# Interface edits in a minibinder against the bacterial nucleoid-associated protein BGX16_2183

The site on BGX16_2183 poses a problem of mixed chemistry. Its largely helical surface sets flexible methionines and leucines beside glutamines, so a binder must cover nonpolar side chains while leaving nearby amides with hydrogen-bond partners or access to water. The candidates below are variants of an 87-residue minibinder that meets this surface with its second and third helices. All structures and outcomes come from computational prediction, and none has been measured.

Target sequence: MNMQKMLKDLQKMQSKMVKAQNDLQAQSFEAEAGGGMVKVVLNGQGIMTSIKIHPDAVDKDDVEALEDLIMAAVNSATKKKDDTSKASMEELTAGMRIPGLM

Starting binder sequence: SVEERFERRRAGLKDQSPALRKMAVKFLDMAEAVVFAALGGGKLKGKKKEKGEKLAEEIIARVDGTLADLIEQFMTPADRARAARNQ

In silico complex, binder last:
Amino acid sequence: MNMQKMLKDLQKMQSKMVKAQNDLQAQSFEAEAGGGMVKVVLNGQGIMTSIKIHPDAVDKDDVEALEDLIMAAVNSATKKKDDTSKASMEELTAGMRIPGLM
Amino acid sequence: SVEERFERRRAGLKDQSPALRKMAVKFLDMAEAVVFAALGGGKLKGKKKEKGEKLAEEIIARVDGTLADLIEQFMTPADRARAARNQ
Repeated sequence: MNMQKMLKDLQKMQSKMVKAQNDLQAQSFEAEAGGGMVKVVLNGQGIMTSIKIHPDAVDKDDVEALEDLIMAAVNSATKKKDDTSKASMEELTAGMRIPGLM
Repeated sequence: SVEERFERRRAGLKDQSPALRKMAVKFLDMAEAVVFAALGGGKLKGKKKEKGEKLAEEIIARVDGTLADLIEQFMTPADRARAARNQ
């Protein structure tokens, strides 16, 4: 009935969703494997922005060990990002009761 | 119709997580109410009808963009794989 109020409420909800998206995008997710031998950083979209490999993790006769450490670090950082993303969405939807929206 | 357009958008959310779907459906419900008001319940004529239709399309475009960004940011790899399989 009151289009101006409804539009204002729609814009407020849009702003909340954009803010949640921006807050997640501004975060970094770091993980290590092998006691610090491999360290990775992902951004909020899951793109790797940094990888650091300690020279002692490099053994030309056992490349598979390094591959396992890299995978472990990346998978751990990815899980941190996914857990944070899920928590952010659940927080955004929590307490969303708007009376009269039927 | 407006109702059909918004129902198609709600149906397109079936592969999303429950929390994302709840938020997106709420956003679509609010947008549908605004669009219906902008169109004057279908009773506008002439220039007023044209203005209402332009506003309605602007609102729908903004809603679509906002939802696309939300889905891209919060969709898990598992959700994304499921959505791709349904194509």

Each candidate is made from, and compared with, the reference: the best design so far, initially the starting binder. All edits are in the binder.

(1) Predicted binding of the target deteriorates sharply after Leu70Glu. In the reference, this helix 3 leucine rests against target Met17, whereas the candidate cannot be placed reliably on the target. A likely cause is the cost of stripping water from a carboxylate to set it beside a nonpolar side chain.

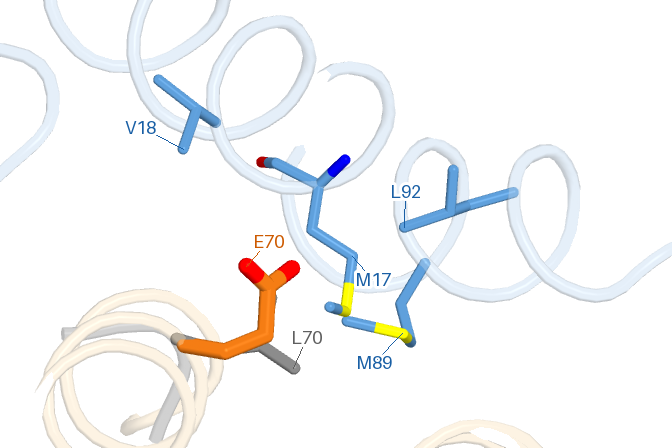
Leu70Glu is overlaid on the reference pose, with the old side chain in gray, the new one in orange, and target Met17, Val18, Met89 and Leu92 in blue. Throughout, dashed lines are the polar contacts of just the one model drawn; the text follows the consensus of the predictions, so the two can differ.

(2) Introduced together, Arg62Thr and Leu70Trp give a lower predicted affinity. The tryptophan keeps the contact with target Met17 and adds Ala20, Met89 and Leu92, while the threonine only grazes target Gln14, against which the arginine lay. Wider contact thus does not guarantee a better design, although the loss cannot be assigned to either edit alone.

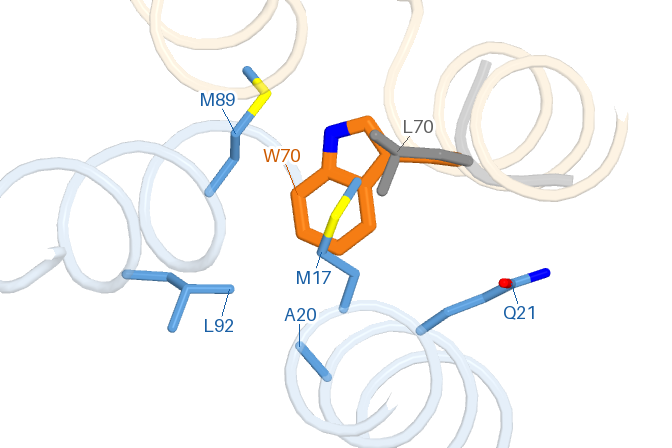
Leu70Trp is shown with target Met17, Ala20, Gln21, Met89 and Leu92.

(3) Lys22Thr is predicted to make a far poorer binder than the reference. The helix 2 lysine hardly reaches target Thr93, and the threonine sits more closely against it, so the contacts do not explain the loss. Threonine's low preference for helices or the removal of a positive charge may contribute.

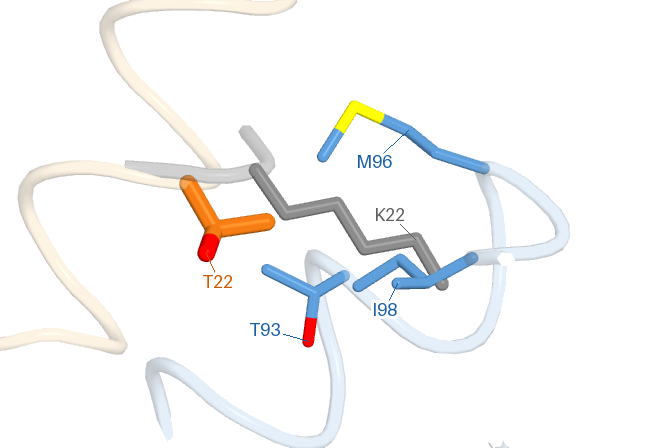
Lys22Thr is shown with target Thr93, Met96 and Ile98.

(4) Set against the reference, Phe27Met ranks worse in predicted binding. The phenylalanine on helix 2 spans target Leu10, Met13, Gln14 and Met17. Methionine retains all but Leu10, and binder Thr66 also stops packing against target Gln14. A broad, rigid ring probably fills this stretch of the target helix better than a narrow, flexible chain.

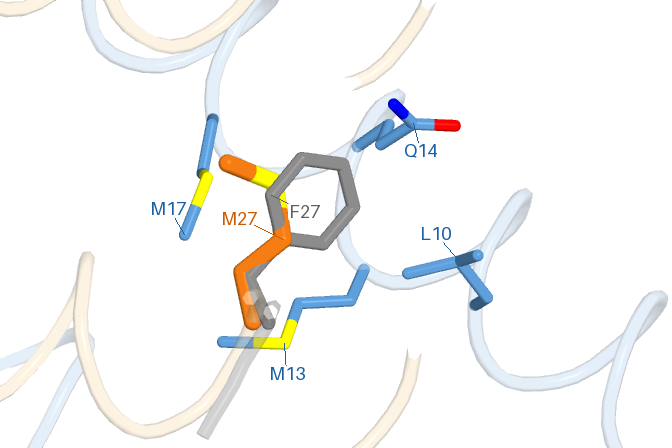
Phe27Met is shown with target Leu10, Met13, Gln14 and Met17.

(5) For Lys22Phe, the computed consequence is much weaker binding. The lysine has only a glancing contact with target Thr93, yet its replacement leaves no dependable model of the complex. Since both a small polar residue and a large aromatic one fare badly here, the lysine's charge or flexibility may matter in a way the contacts do not reveal.

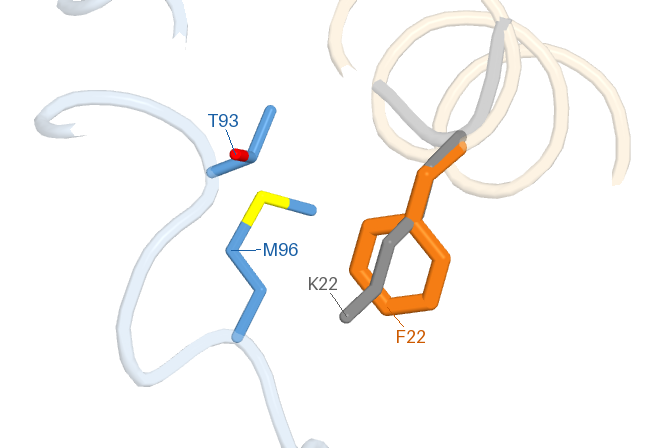
Lys22Phe is overlaid on the reference pose beside target Thr93 and Met96.

(6) Modelled binding deteriorates greatly after Ala37Phe and Pro77Val. The phenylalanine on helix 2 extends the alanine's contact with target Met3 to Met6. On helix 4, the valine brushes target Asp82, where the proline had no steady partner. Crowding by the ring or a backbone change on losing proline could be responsible, but the two edits are not separated.

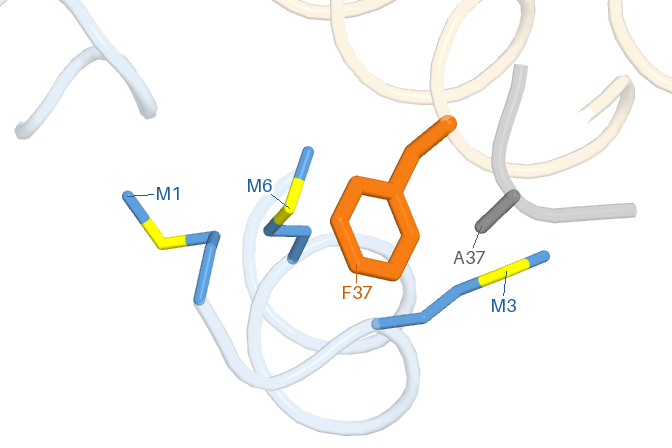
Ala37Phe is shown with target Met1, Met3 and Met6.

(7) Together, Ala31Thr and Phe74His give a severely compromised predicted affinity. In the reference, the alanine on helix 2 meets target Leu10, and the phenylalanine on helix 3 lies against target Leu24, Ser85 and Met89. The candidate's position on the target is uncertain. Both edits add polarity at largely nonpolar contacts, and threonine also adds a branch near the backbone, so either may contribute.

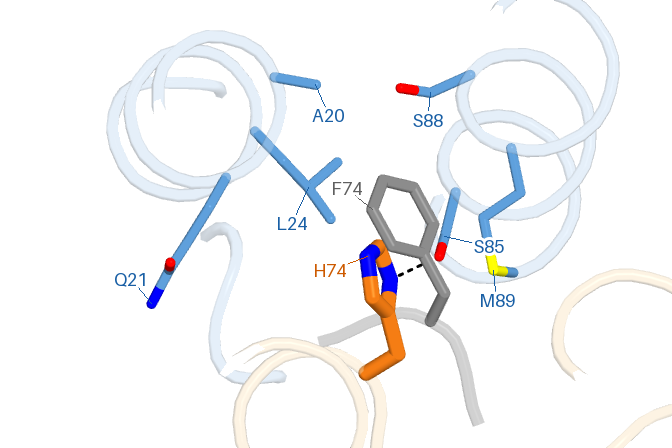
Phe74His is shown with target Ala20, Gln21, Leu24, Ser85, Ser88 and Met89.

(8) With Lys26Val, the binder is expected to be on par with the reference. Valine keeps this helix 2 position against target Met96 and adds Ile98, while binder Thr66 loses its packing with target Gln14. The hydrocarbon portion of either residue seems adequate beside this target loop. The edit is not carried forward.

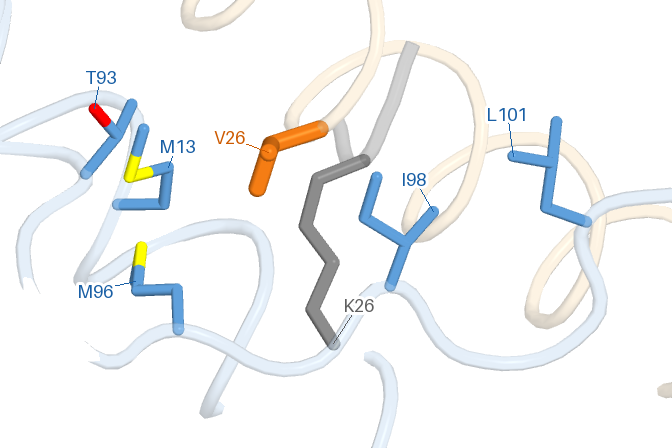
Lys26Val is shown with target Met13, Thr93, Met96, Ile98 and Leu101.

(9) Compared with the reference, which is still the starting binder, Ile59Tyr is computed to be far worse. The helix 3 isoleucine only skims target Leu10, and with tyrosine no reliable bound arrangement emerges. So light a contact explains little, though the larger ring may fit poorly between the helices.

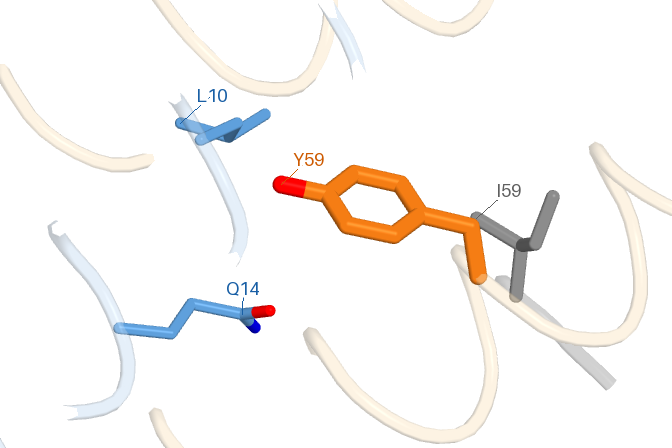
Ile59Tyr is shown with target Leu10 and Gln14.

(10) The predicted consequence of Asp69Trp is improved binding. The aspartate on helix 3 scarcely meets target Gln21, whereas tryptophan lies against both Gln21 and Val18. Elsewhere, binder Ala37 gains contact with target Met6, and binder Gln73 and Phe74 lose target Leu24. The indole plausibly covers surface that a short, charged side chain leaves exposed. This candidate becomes the reference.

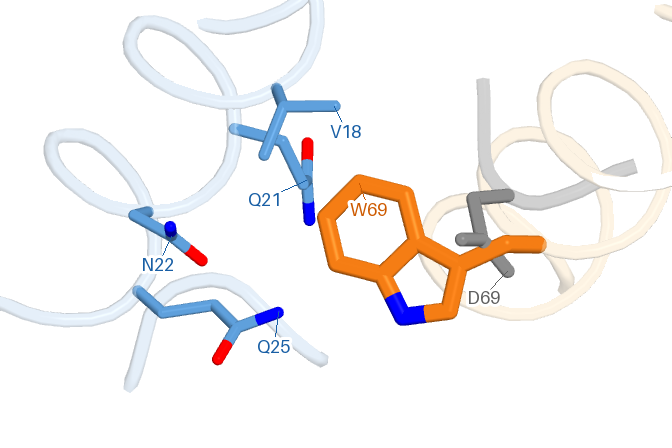
Asp69Trp is shown with target Val18, Gln21, Asn22 and Gln25.

(11) Predicted binding improves after Arg62Ser. Where the helix 3 arginine simply rests against target Gln14, serine hydrogen-bonds to it through both backbone and side chain, which probably satisfies the amide better. The similar threonine in candidate 2 makes no such bonds, but it is branched and sits in a different sequence background. Arg62Ser joins Asp69Trp in the reference.

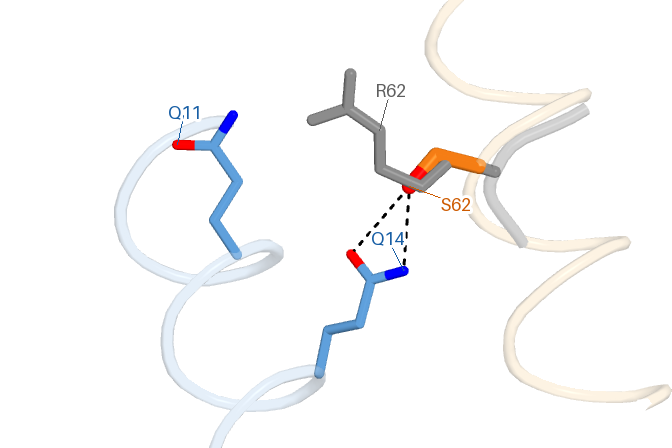
Arg62Ser is shown with target Gln11 and Gln14.

(12) Introduced into the binder, Ala38Val leaves the predicted affinity about the same. Valine turns a marginal contact with target Met3 into a close one, but packing is lost between binder Leu55 and that methionine, and between binder Thr66 and target Gln14. The gain and losses may offset each other, and the reference keeps alanine.

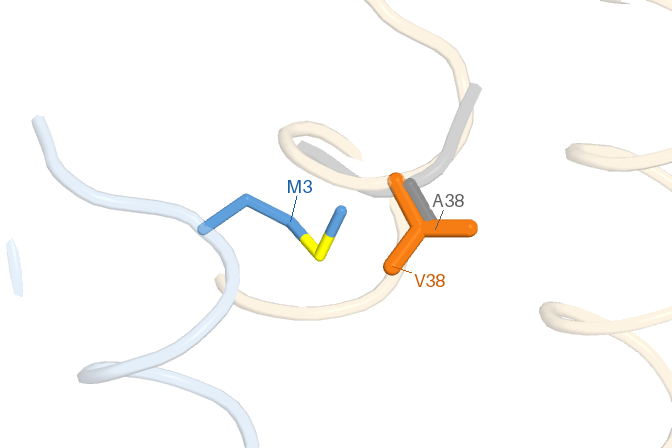
Ala38Val is shown with target Met3.

(13) Ala24Leu with Phe74Asn is expected to make a better binder than the reference. The leucine on helix 2 just reaches target Met17, where the alanine had no lasting contact. The asparagine exchanges the ring's packing, now against target Gln21 and Met89, for a hydrogen bond to Gln21, and binder Thr66 ceases to pack against target Gln14. Amide pairing may help, as may firmer packing within the binder around the leucine, but neither edit is tested alone. Both are carried forward.

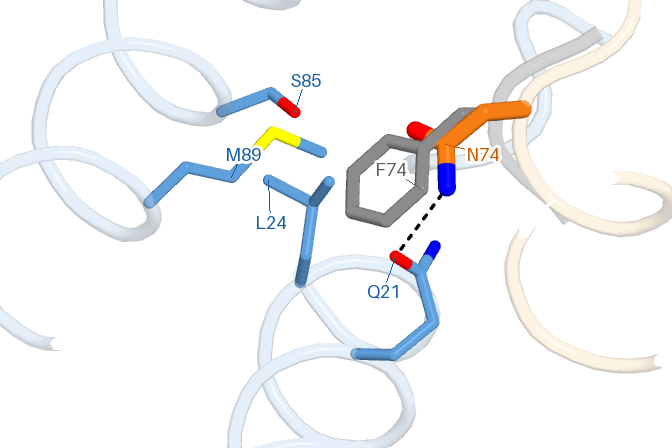
Phe74Asn is shown with target Gln21, Leu24, Ser85 and Met89.

(14) Against this reference, Asn74His is roughly equivalent in modelled binding. Histidine preserves the hydrogen bond to target Gln21 and adds packing against Gln21 and Met89, while binder Met30 loses target Ile98. Either polar side chain appears to serve. This hints that Ala31Thr is the larger problem in candidate 7, although the backgrounds differ. Asparagine is retained.

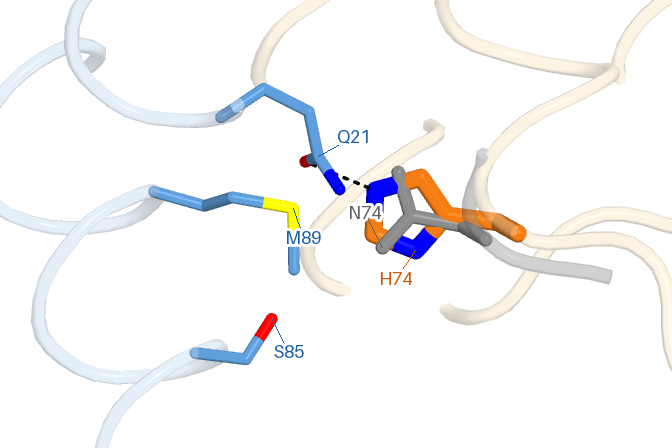
Asn74His is shown with target Gln21, Ser85 and Met89.

(15) For Ala31Asp combined with Val34Ala, the prediction is that binding worsens greatly. In the reference, binder Ala31 touches target Leu10, and binder Val34 nestles among target Met6, Leu7 and Leu10. The candidate has no trustworthy placement. A charge beside leucine and the loss of valine's nonpolar bulk are both plausible causes, and their shares are unknown.

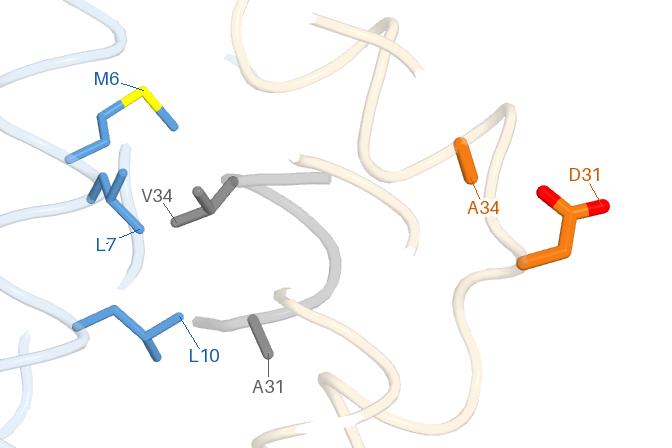
Val34Ala and Ala31Asp are overlaid on the reference pose beside target Met6, Leu7 and Leu10.

(16) Computed binding remains comparable after Met23Leu. Leucine maintains this helix 2 position's contacts with target Met17, Met89 and Leu92 and adds Thr93. The patch seems to accept either nonpolar side chain of this size, and the reference keeps methionine.

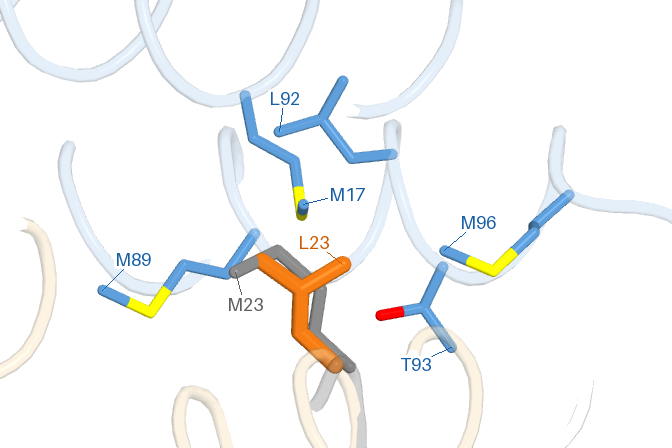
Met23Leu is shown with target Met17, Met89, Leu92, Thr93 and Met96.

The best design overall is candidate 13, which carries Ala24Leu, Arg62Ser, Asp69Trp and Phe74Asn. It is predicted to bind far better than the starting binder, and its interface is modelled with confidence.

Final binder sequence: SVEERFERRRAGLKDQSPALRKMLVKFLDMAEAVVFAALGGGKLKGKKKEKGEKLAEEIIASVDGTLAWLIEQNMTPADRARAARNQ

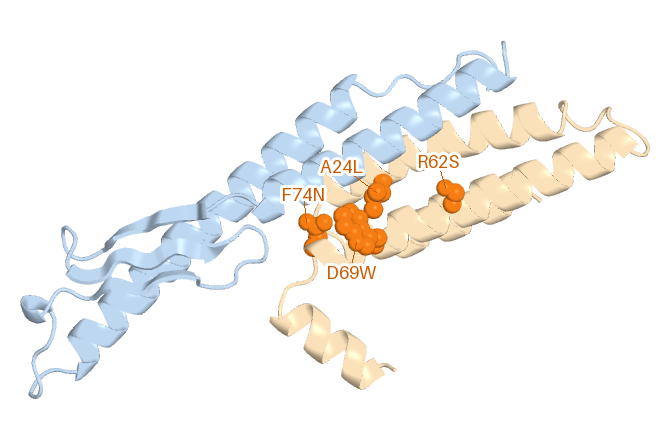
The final complex is shown with the target in pale blue, the binder in pale orange, and the side chains that differ from the start as orange spheres.

Against this target, the predictions favor a nonpolar face on binder helix 2. It has methionine or leucine at position 23 for target Met17, Met89 and Leu92, and phenylalanine at 27 for the stretch from target Leu10 to Met17. Binder Met30, Ala31, Val34 and Ala37 continue that face toward target Met3, though none is varied alone.

On helix 3, they favor mixed chemistry: leucine at 70 against target Met17, tryptophan at 69 over target Val18 and Gln21, and hydrogen-bond partners for the glutamines. Binder Ser62 and Thr66 pair with target Gln14, binder Gln73 with target Gln25 and Gln45, and asparagine or histidine at 74 with target Gln21, in designs that also have leucine at 24.

The predictions disfavor a carboxylate at binder position 70, tyrosine at 59, and replacing Lys22 with threonine or phenylalanine. Paired edits also suggest caution with polarity at 31, a smaller residue at 34, and bulky rings at 37 or 70. Added contact alone is a poor guide, and even residues that hardly meet the target can be costly to change.